Side-chain changes in a minibinder against elongation factor Ts

The target was elongation factor Ts from Flavobacteriales, or possibly one domain of it.

Target sequence: MHAGNKLASLVSLSKKTPDSPEISKNISMQVAAMNPIALDKESVDKNTIDKETQIIKEQLIQEGKPEKIIENIAKGKLNKFFKDNTLINQNYIKESKISVKDYINSIDKELEIRNFSRLSLS

Starting binder sequence: MSDEDEVRIRVKFTLQGREFEIEASPDDDEDEPIVVAILVIDDDGEPYYIEFRVPLSAAQKVLDRIMEALRR

Backbone model:
């Protein structure tokens, strides 16, 4: 085994088009680089949402935030969690001012990501 | 019903100077092939990219076999 962080990602798309090789290459790089946990917010399992919410609220309590505002701050942090960790909502690494969904739609509005996977050696 | 009709997908490719011939069967014989991309990145950052058309479950088995081989 060679030392280092070898990494692979797999991306599958809803259809084959002249643009799909470029899109699949760019999205597979996105997956490798940004390690999303799910395709979209709806795909994040409830247990993960509950755990992340609990971590956020416990951290806010530890920081001494007033209980009155914790709920609103936690909602904002959870929204950021979804944005950062769901593939279609992540900032696209080659053009960070747009989302991955925006990138795909700019080329083909009917093309969808079906699945992705990421594996690393370490 | 036919027990001899198992679908087998054979993928031949070269990755990082190594030759691969991987045979995988999809989990469901009726799954349609889709465009699947696999990207491999080593520590030096040069991406190796392969694309094929196979059912998703077969592609996942190919990914697993690639990672197993790279571990060694």

All structures were computer models, and every effect on binding was predicted from them rather than measured.

The first mutant combined D42W, M67N and R71M. In the starting binder, strand residue D42 lay against target K6, while on the helix M67 touched target A8, L119, S120 and L121, and R71 touched L121. Predicted binding moved sharply downward, and the starting sequence remained the working design. No reliable complex emerged. Placing polar asparagine on a largely nonpolar patch may have contributed, but the changes were not separated.

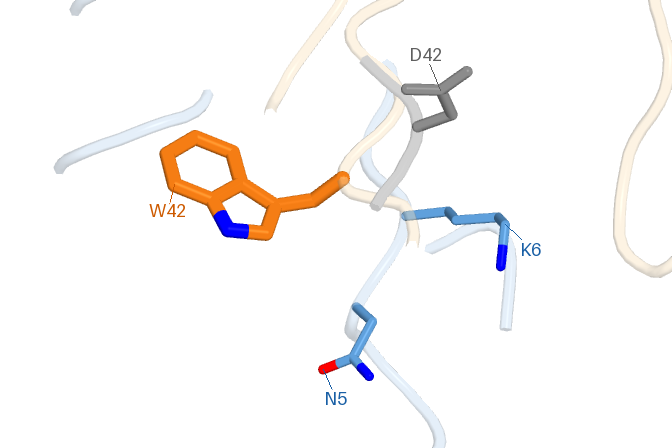
D42W beside target N5 and K6, with the old side chain in gray, the new one in orange and target residues in blue. Only one of the repeated predictions is pictured each time, with dashes for its possible hydrogen bonds; the description keeps to bonds found in a majority of the models.

The next mutant carried V36A, D43E and Y49P. Strand residue V36 had touched target L10, and loop residue D43 had hydrogen-bonded to the backbone of target G4 and N5. Y49, on the following strand, had bonded to target P21, S24 and K25. The predicted effect was an impairment, and the binder could not be placed with confidence. Proline, which lacks an amide hydrogen, may have disturbed its strand.

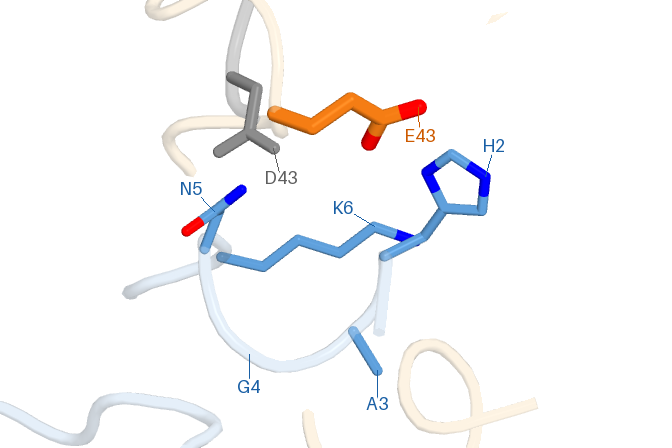
D43E with target H2, A3, G4, N5 and K6.

V35Y altered a strand residue that paired with the backbone of target L13 and rested against K16. According to the model, it likely enhanced binding, and this mutant became the working design. Tyrosine kept those contacts and added packing against target L13 and S20, suggesting that the ring covered the surface better. Binder R53 also ceased to contact the like-charged target K16, which may have helped, while binder Y49 lost its bond to target P21.

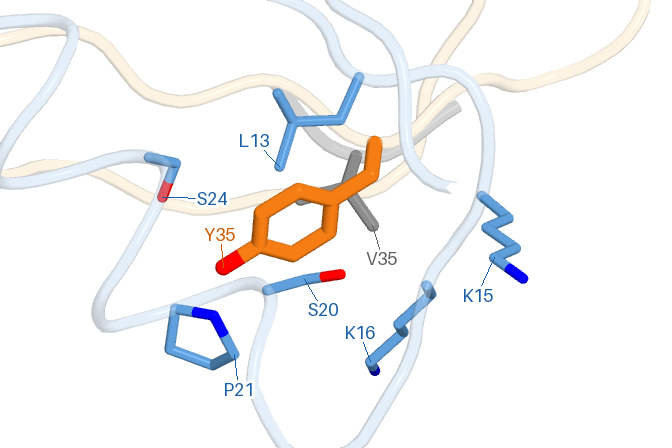
V35Y among target L13, K16, S20 and their neighbours.

Q16L, I34V and M67L were then made together. Loop residue Q16 had no consistent partner, strand residue I34 touched target S12, and M67 lay across target L7, A8 and L119 to L121. Binding was expected to be far weaker than that of the working design. With no dependable model of the complex, the cause remained unclear.

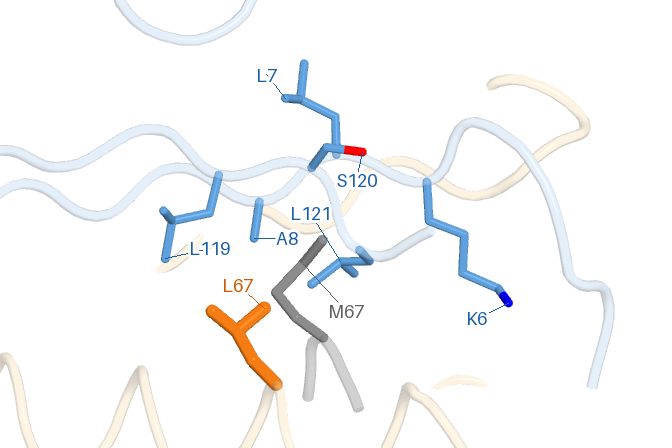
M67L between target K6 to A8 and L119 to L121.

Another mutant joined I34Y, Y35N and L70V. I34 had touched target S12, Y35 had covered target L13, K16 and S20, and helix residue L70 had contacted target K6. The binder was predicted to hold on far more loosely. Y34 met target R114 instead, V70 kept its partner, and N35 bonded to the backbone of target K15 but gave up packing on L13 and S20. New hydrogen bonds, including one from binder Q60 to target S117, apparently did not repay the lost packing.

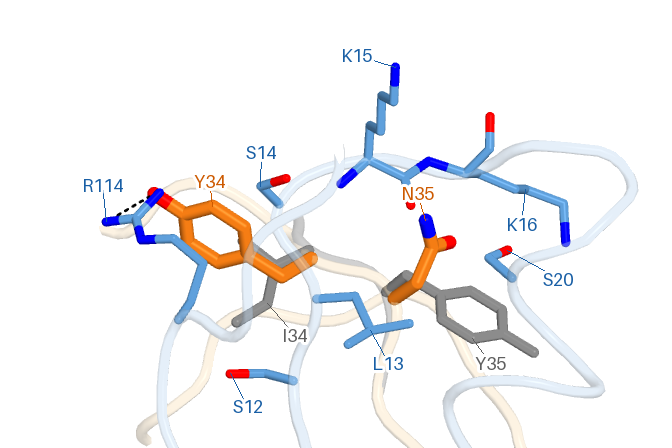
Y35N and I34Y with target S12 to K16, S20 and R114.

L39F enlarged a strand residue that paired with the backbone of target S9 and sat against S28 and M29 on a target helix. The predicted direction of binding was downward. Phenylalanine retained these contacts and reached target A32, but binder Y35 lost its packing on target L13, among other shifts. The ring may have been too bulky to fit without displacing the strand.

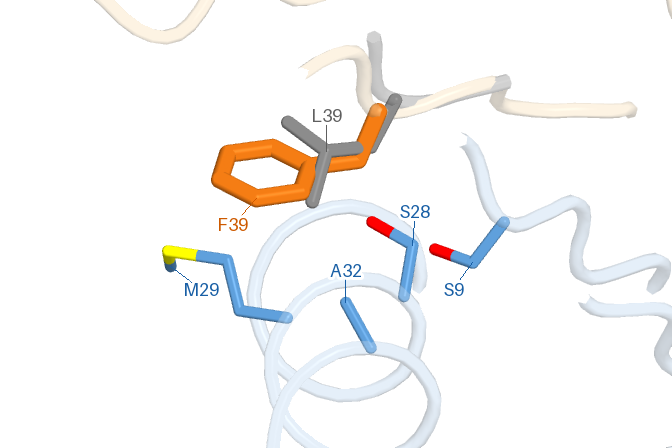
L39F with target S9, S28, M29 and A32.

D43N removed the charge from a loop residue that, in the working design, touched and hydrogen-bonded to target N5. The computed effect was probably neutral, and the change was not kept. Asparagine bonded to target N5 backbone to backbone and leaned on K6, so the negative charge appeared dispensable.

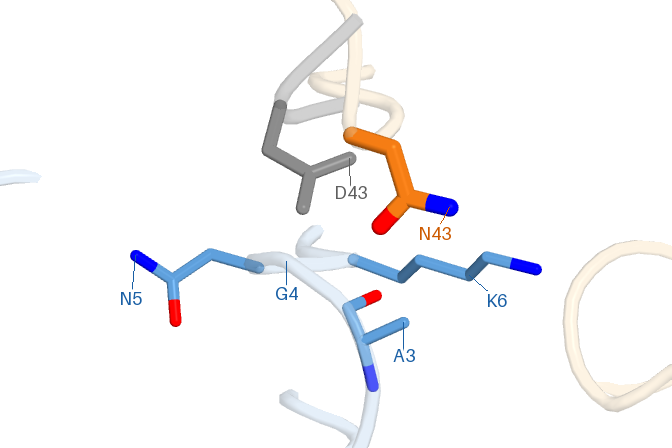
D43N beside target A3, G4, N5 and K6.

Y35W put a larger ring where tyrosine had met target L13, K16 and S20. The model indicated that this likely diminished binding. Tryptophan kept the backbone bond, reached target P21 and hydrogen-bonded to S24, but no longer packed against L13. Its bulk may have suited this patch less well despite the added contacts.

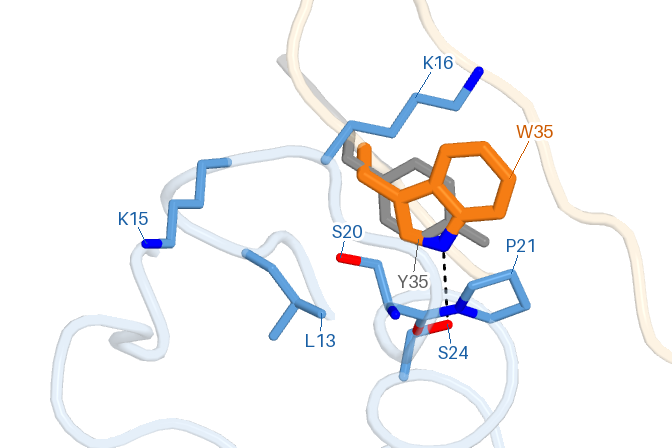
Y35W with target L13, K16, S20, P21 and S24.

Y35I, A37S and D43E came next. They replaced the tyrosine on target L13, K16 and S20, a strand alanine paired with the backbone of target V11, and the aspartate bonded to target N5. Much weaker binding was expected than for the working design. S37 gained a hydrogen bond to target S24, and E43 met target G4 and K6, but I35 retained only target K16. Loss of the backbone bond to target L13 was a plausible cause.

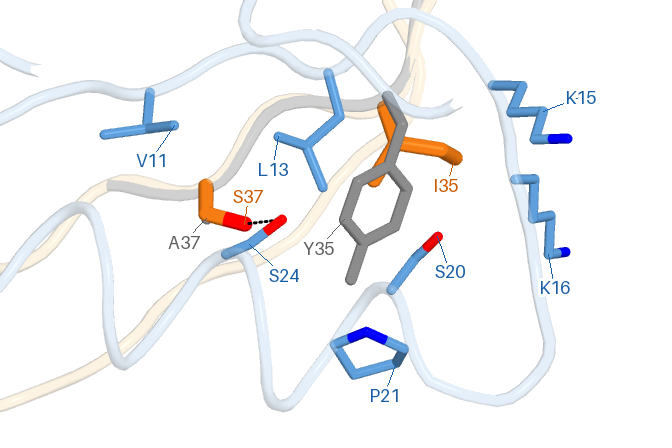
Y35I and A37S near target V11, L13, K16 and S24.

I34V, D43E and L56V altered strand, loop and helix residues that had contacted target S12, N5 and N115, respectively. The binder was predicted to hold the target more tightly, and all three changes entered the working design. V34 only grazed target S12 and L13, E43 rested on target A3, and V56 stayed on target N115. These contacts did not explain the gain, and no single change could be credited. I34V and D43E had both appeared in poorer mutants, showing how little a combination reveals about its members.

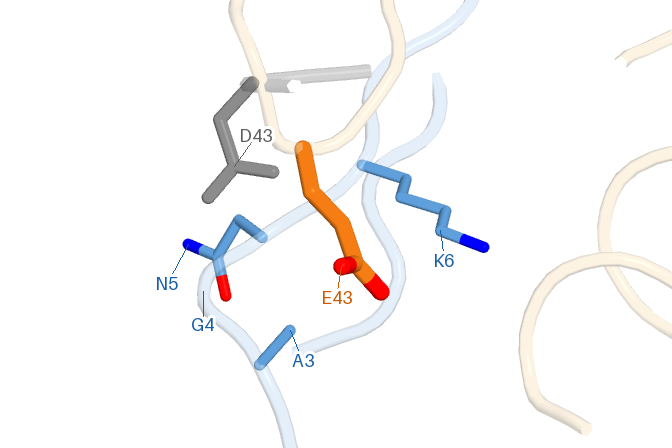
D43E alongside target A3, G4, N5 and K6.

L70Q made polar a helix residue that had only brushed target L121. Predicted binding shifted downward. Glutamine lay against target G4 and N5 instead. Since leucine had made so little contact, its value may have lain in supporting the binder's own fold.

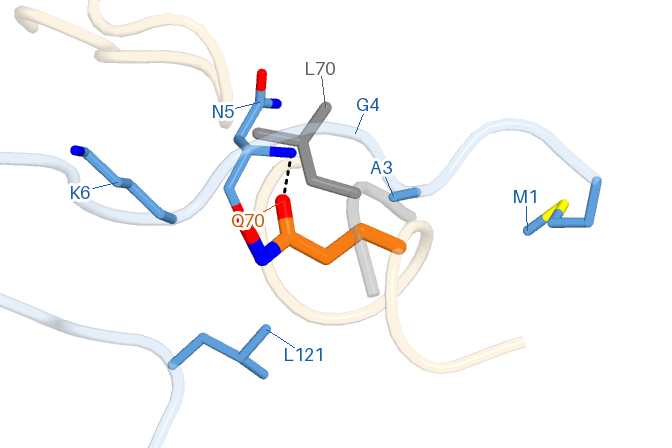
L70Q with target G4, N5, L121 and nearby residues.

I41V shortened a strand residue that paired with the backbone of target L7 and packed against L7 and M29. The prediction was a probable impairment. Valine preserved the backbone bond but lost the packing, which suggested that isoleucine's extra carbon was needed to reach these nonpolar side chains.

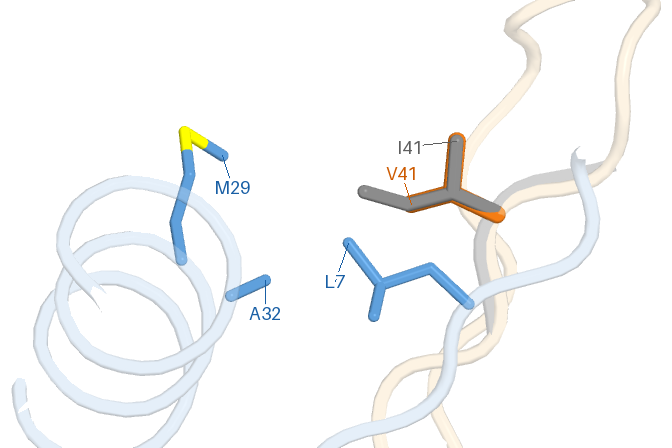
I41V with target L7, M29 and A32.

Y49L replaced a tyrosine that by then rested only on target K25. By the model's account, it likely reduced binding. Leucine touched the same lysine, so the contacts offered no clear explanation, although a flat ring may cover a lysine's hydrocarbon stem better.

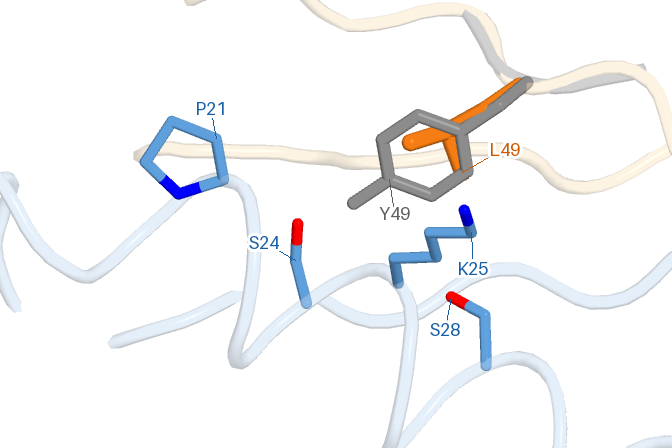
Y49L near target P21, S24, K25 and S28.

L39T, Y49T and A59W were tested together. L39 had lain on target S28 and M29, Y49 had lain on target K25, and helix residue A59 had scarcely reached target L10. Binding was expected to fall far below that of the working design, and no credible bound arrangement was found. The threonines may have removed packing, or tryptophan may have crowded the interface.

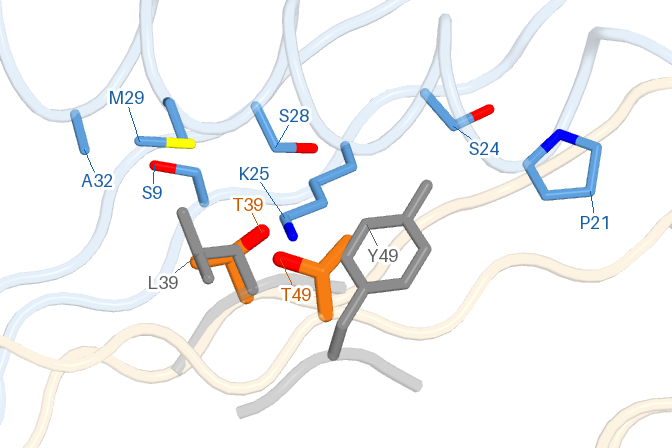
L39T and Y49T with target S9, K25, S28 and M29.

L63F introduced a ring on the binder helix, where leucine had touched target L10 and L119. The modelled binder held on far more tightly, and the change joined the working design. Phenylalanine kept those partners and extended over target A8, S9 and S117, probably because its flat face suited a stretch of sheet with small side chains. Elsewhere, binder E32 gained a salt bridge to target R114, and V34 settled against target S12 and L13 as Y35 lost its packing on L13.

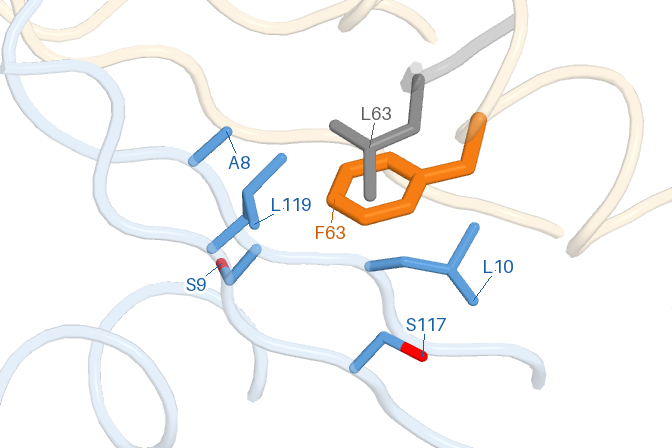
L63F with target A8, S9, L10, S117 and L119.

F63I then exchanged the ring spanning target A8 to L10, S117 and L119 for a branched aliphatic side chain. The computed direction of binding was steeply downward, with no trustworthy placement of the binder. Isoleucine probably could not cover the same surface, and its branching near the backbone is less suited to a helix.

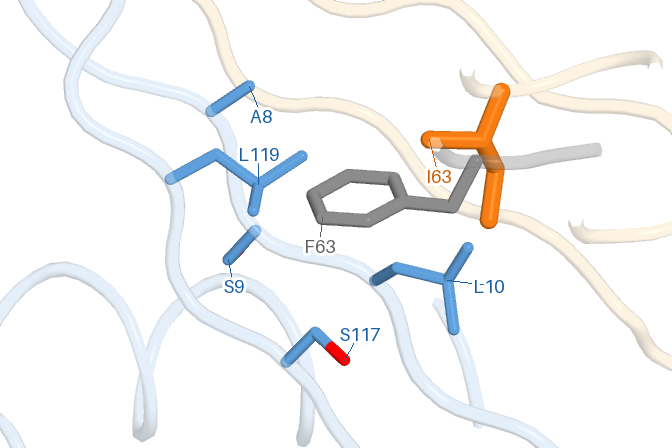
F63I with target A8, S9, L10, S117 and L119.

Y35P replaced the tyrosine, which now paired with target L13 and touched K16, S20, P21 and S24. The predicted result was little net change, and tyrosine was retained. Proline kept the backbone bond, presumably through its carbonyl, and packed against target L13, K15, K16 and S20. Binder V36 gained target S12, while the E32 salt bridge and V34's packing on target S12 and L13 were lost. Fit at this position seemed to matter more than aromaticity.

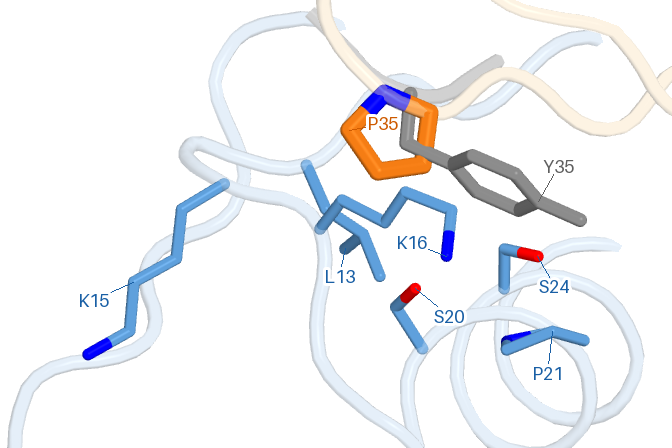
Y35P among target L13, K15, K16, S20, P21 and S24.

V36M, Y49T and R53E changed strand residues that had touched target L10, K25 and K16, respectively. The model suggested that binding was greatly diminished. E53 formed a salt bridge with target K16, but M36 moved to target S12, T49 hardly reached target K25, and binder E32 and Q16 lost their bonds to target R114 and N5. The new charge pair and some added packing apparently could not offset these losses.

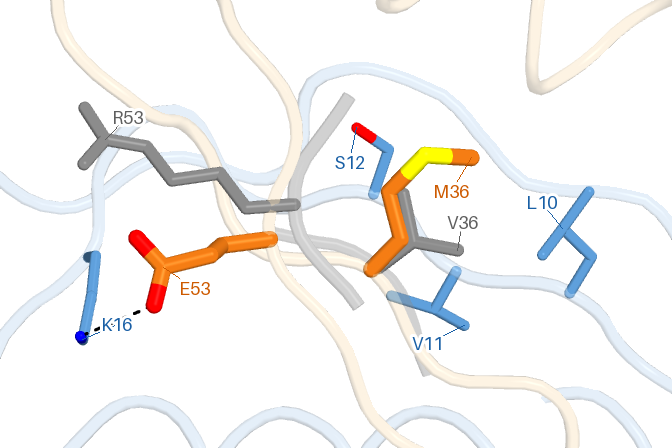
V36M and R53E with target L10, V11, S12 and K16.

A further mutant combined E32Y, A37L and F63I. Loop residue E32 had formed the salt bridge to target R114, A37 had paired with target V11 and touched S24, and F63 had covered the target sheet around L10. Expected binding was far weaker than the working design's, and the complex could not be modelled reliably. F63I had been very damaging alone and may have sufficed here, leaving the other changes unresolved.

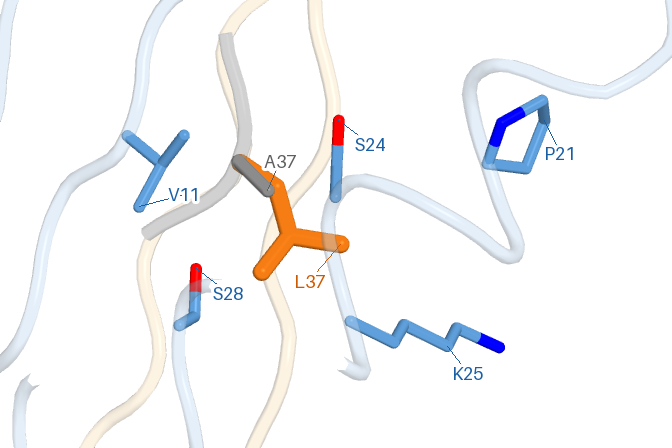
A37L with target V11, P21, S24, K25 and S28.

The best design overall therefore carried I34V, V35Y, D43E, L56V and L63F. Its interface was modelled with confidence, and its predicted binding was far better than that of the starting binder.

Final binder sequence: MSDEDEVRIRVKFTLQGREFEIEASPDDDEDEPVYVAILVIDEDGEPYYIEFRVPVSAAQKVFDRIMEALRR

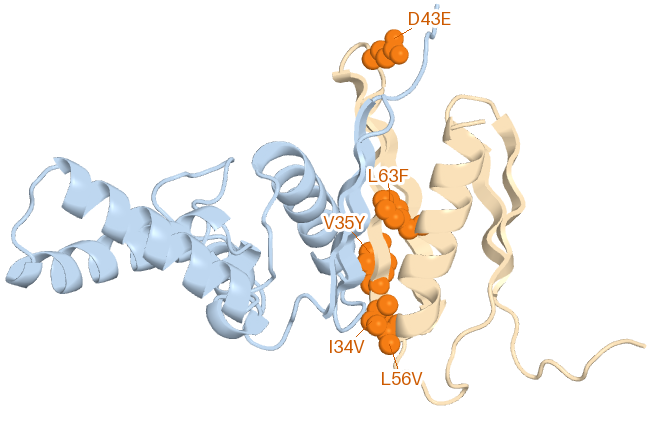
The final complex, with the target in pale blue, the binder in pale orange and side chains that differ from the start as orange spheres.

Taken together, the predictions favored a binder strand whose positions 35, 37, 39 and 41 paired with the backbone of target L13, V11, S9 and L7. Along it they preferred tyrosine at 35 to valine or tryptophan, with proline about equal, leucine at 39 to phenylalanine, and isoleucine at 41 to valine. The largest predicted gain came from phenylalanine at binder position 63, over the target sheet around L10 and L119, a face also covered by the nonpolar binder residues V36, I38 and M67. Tyrosine was preferred to leucine at 49, against target K25, and leucine to glutamine at 70, whereas loop position 43 did not appear to need a charge. The predictions argued against isoleucine at 63 and, less directly, against giving up close packing or backbone pairing in exchange for new polar contacts.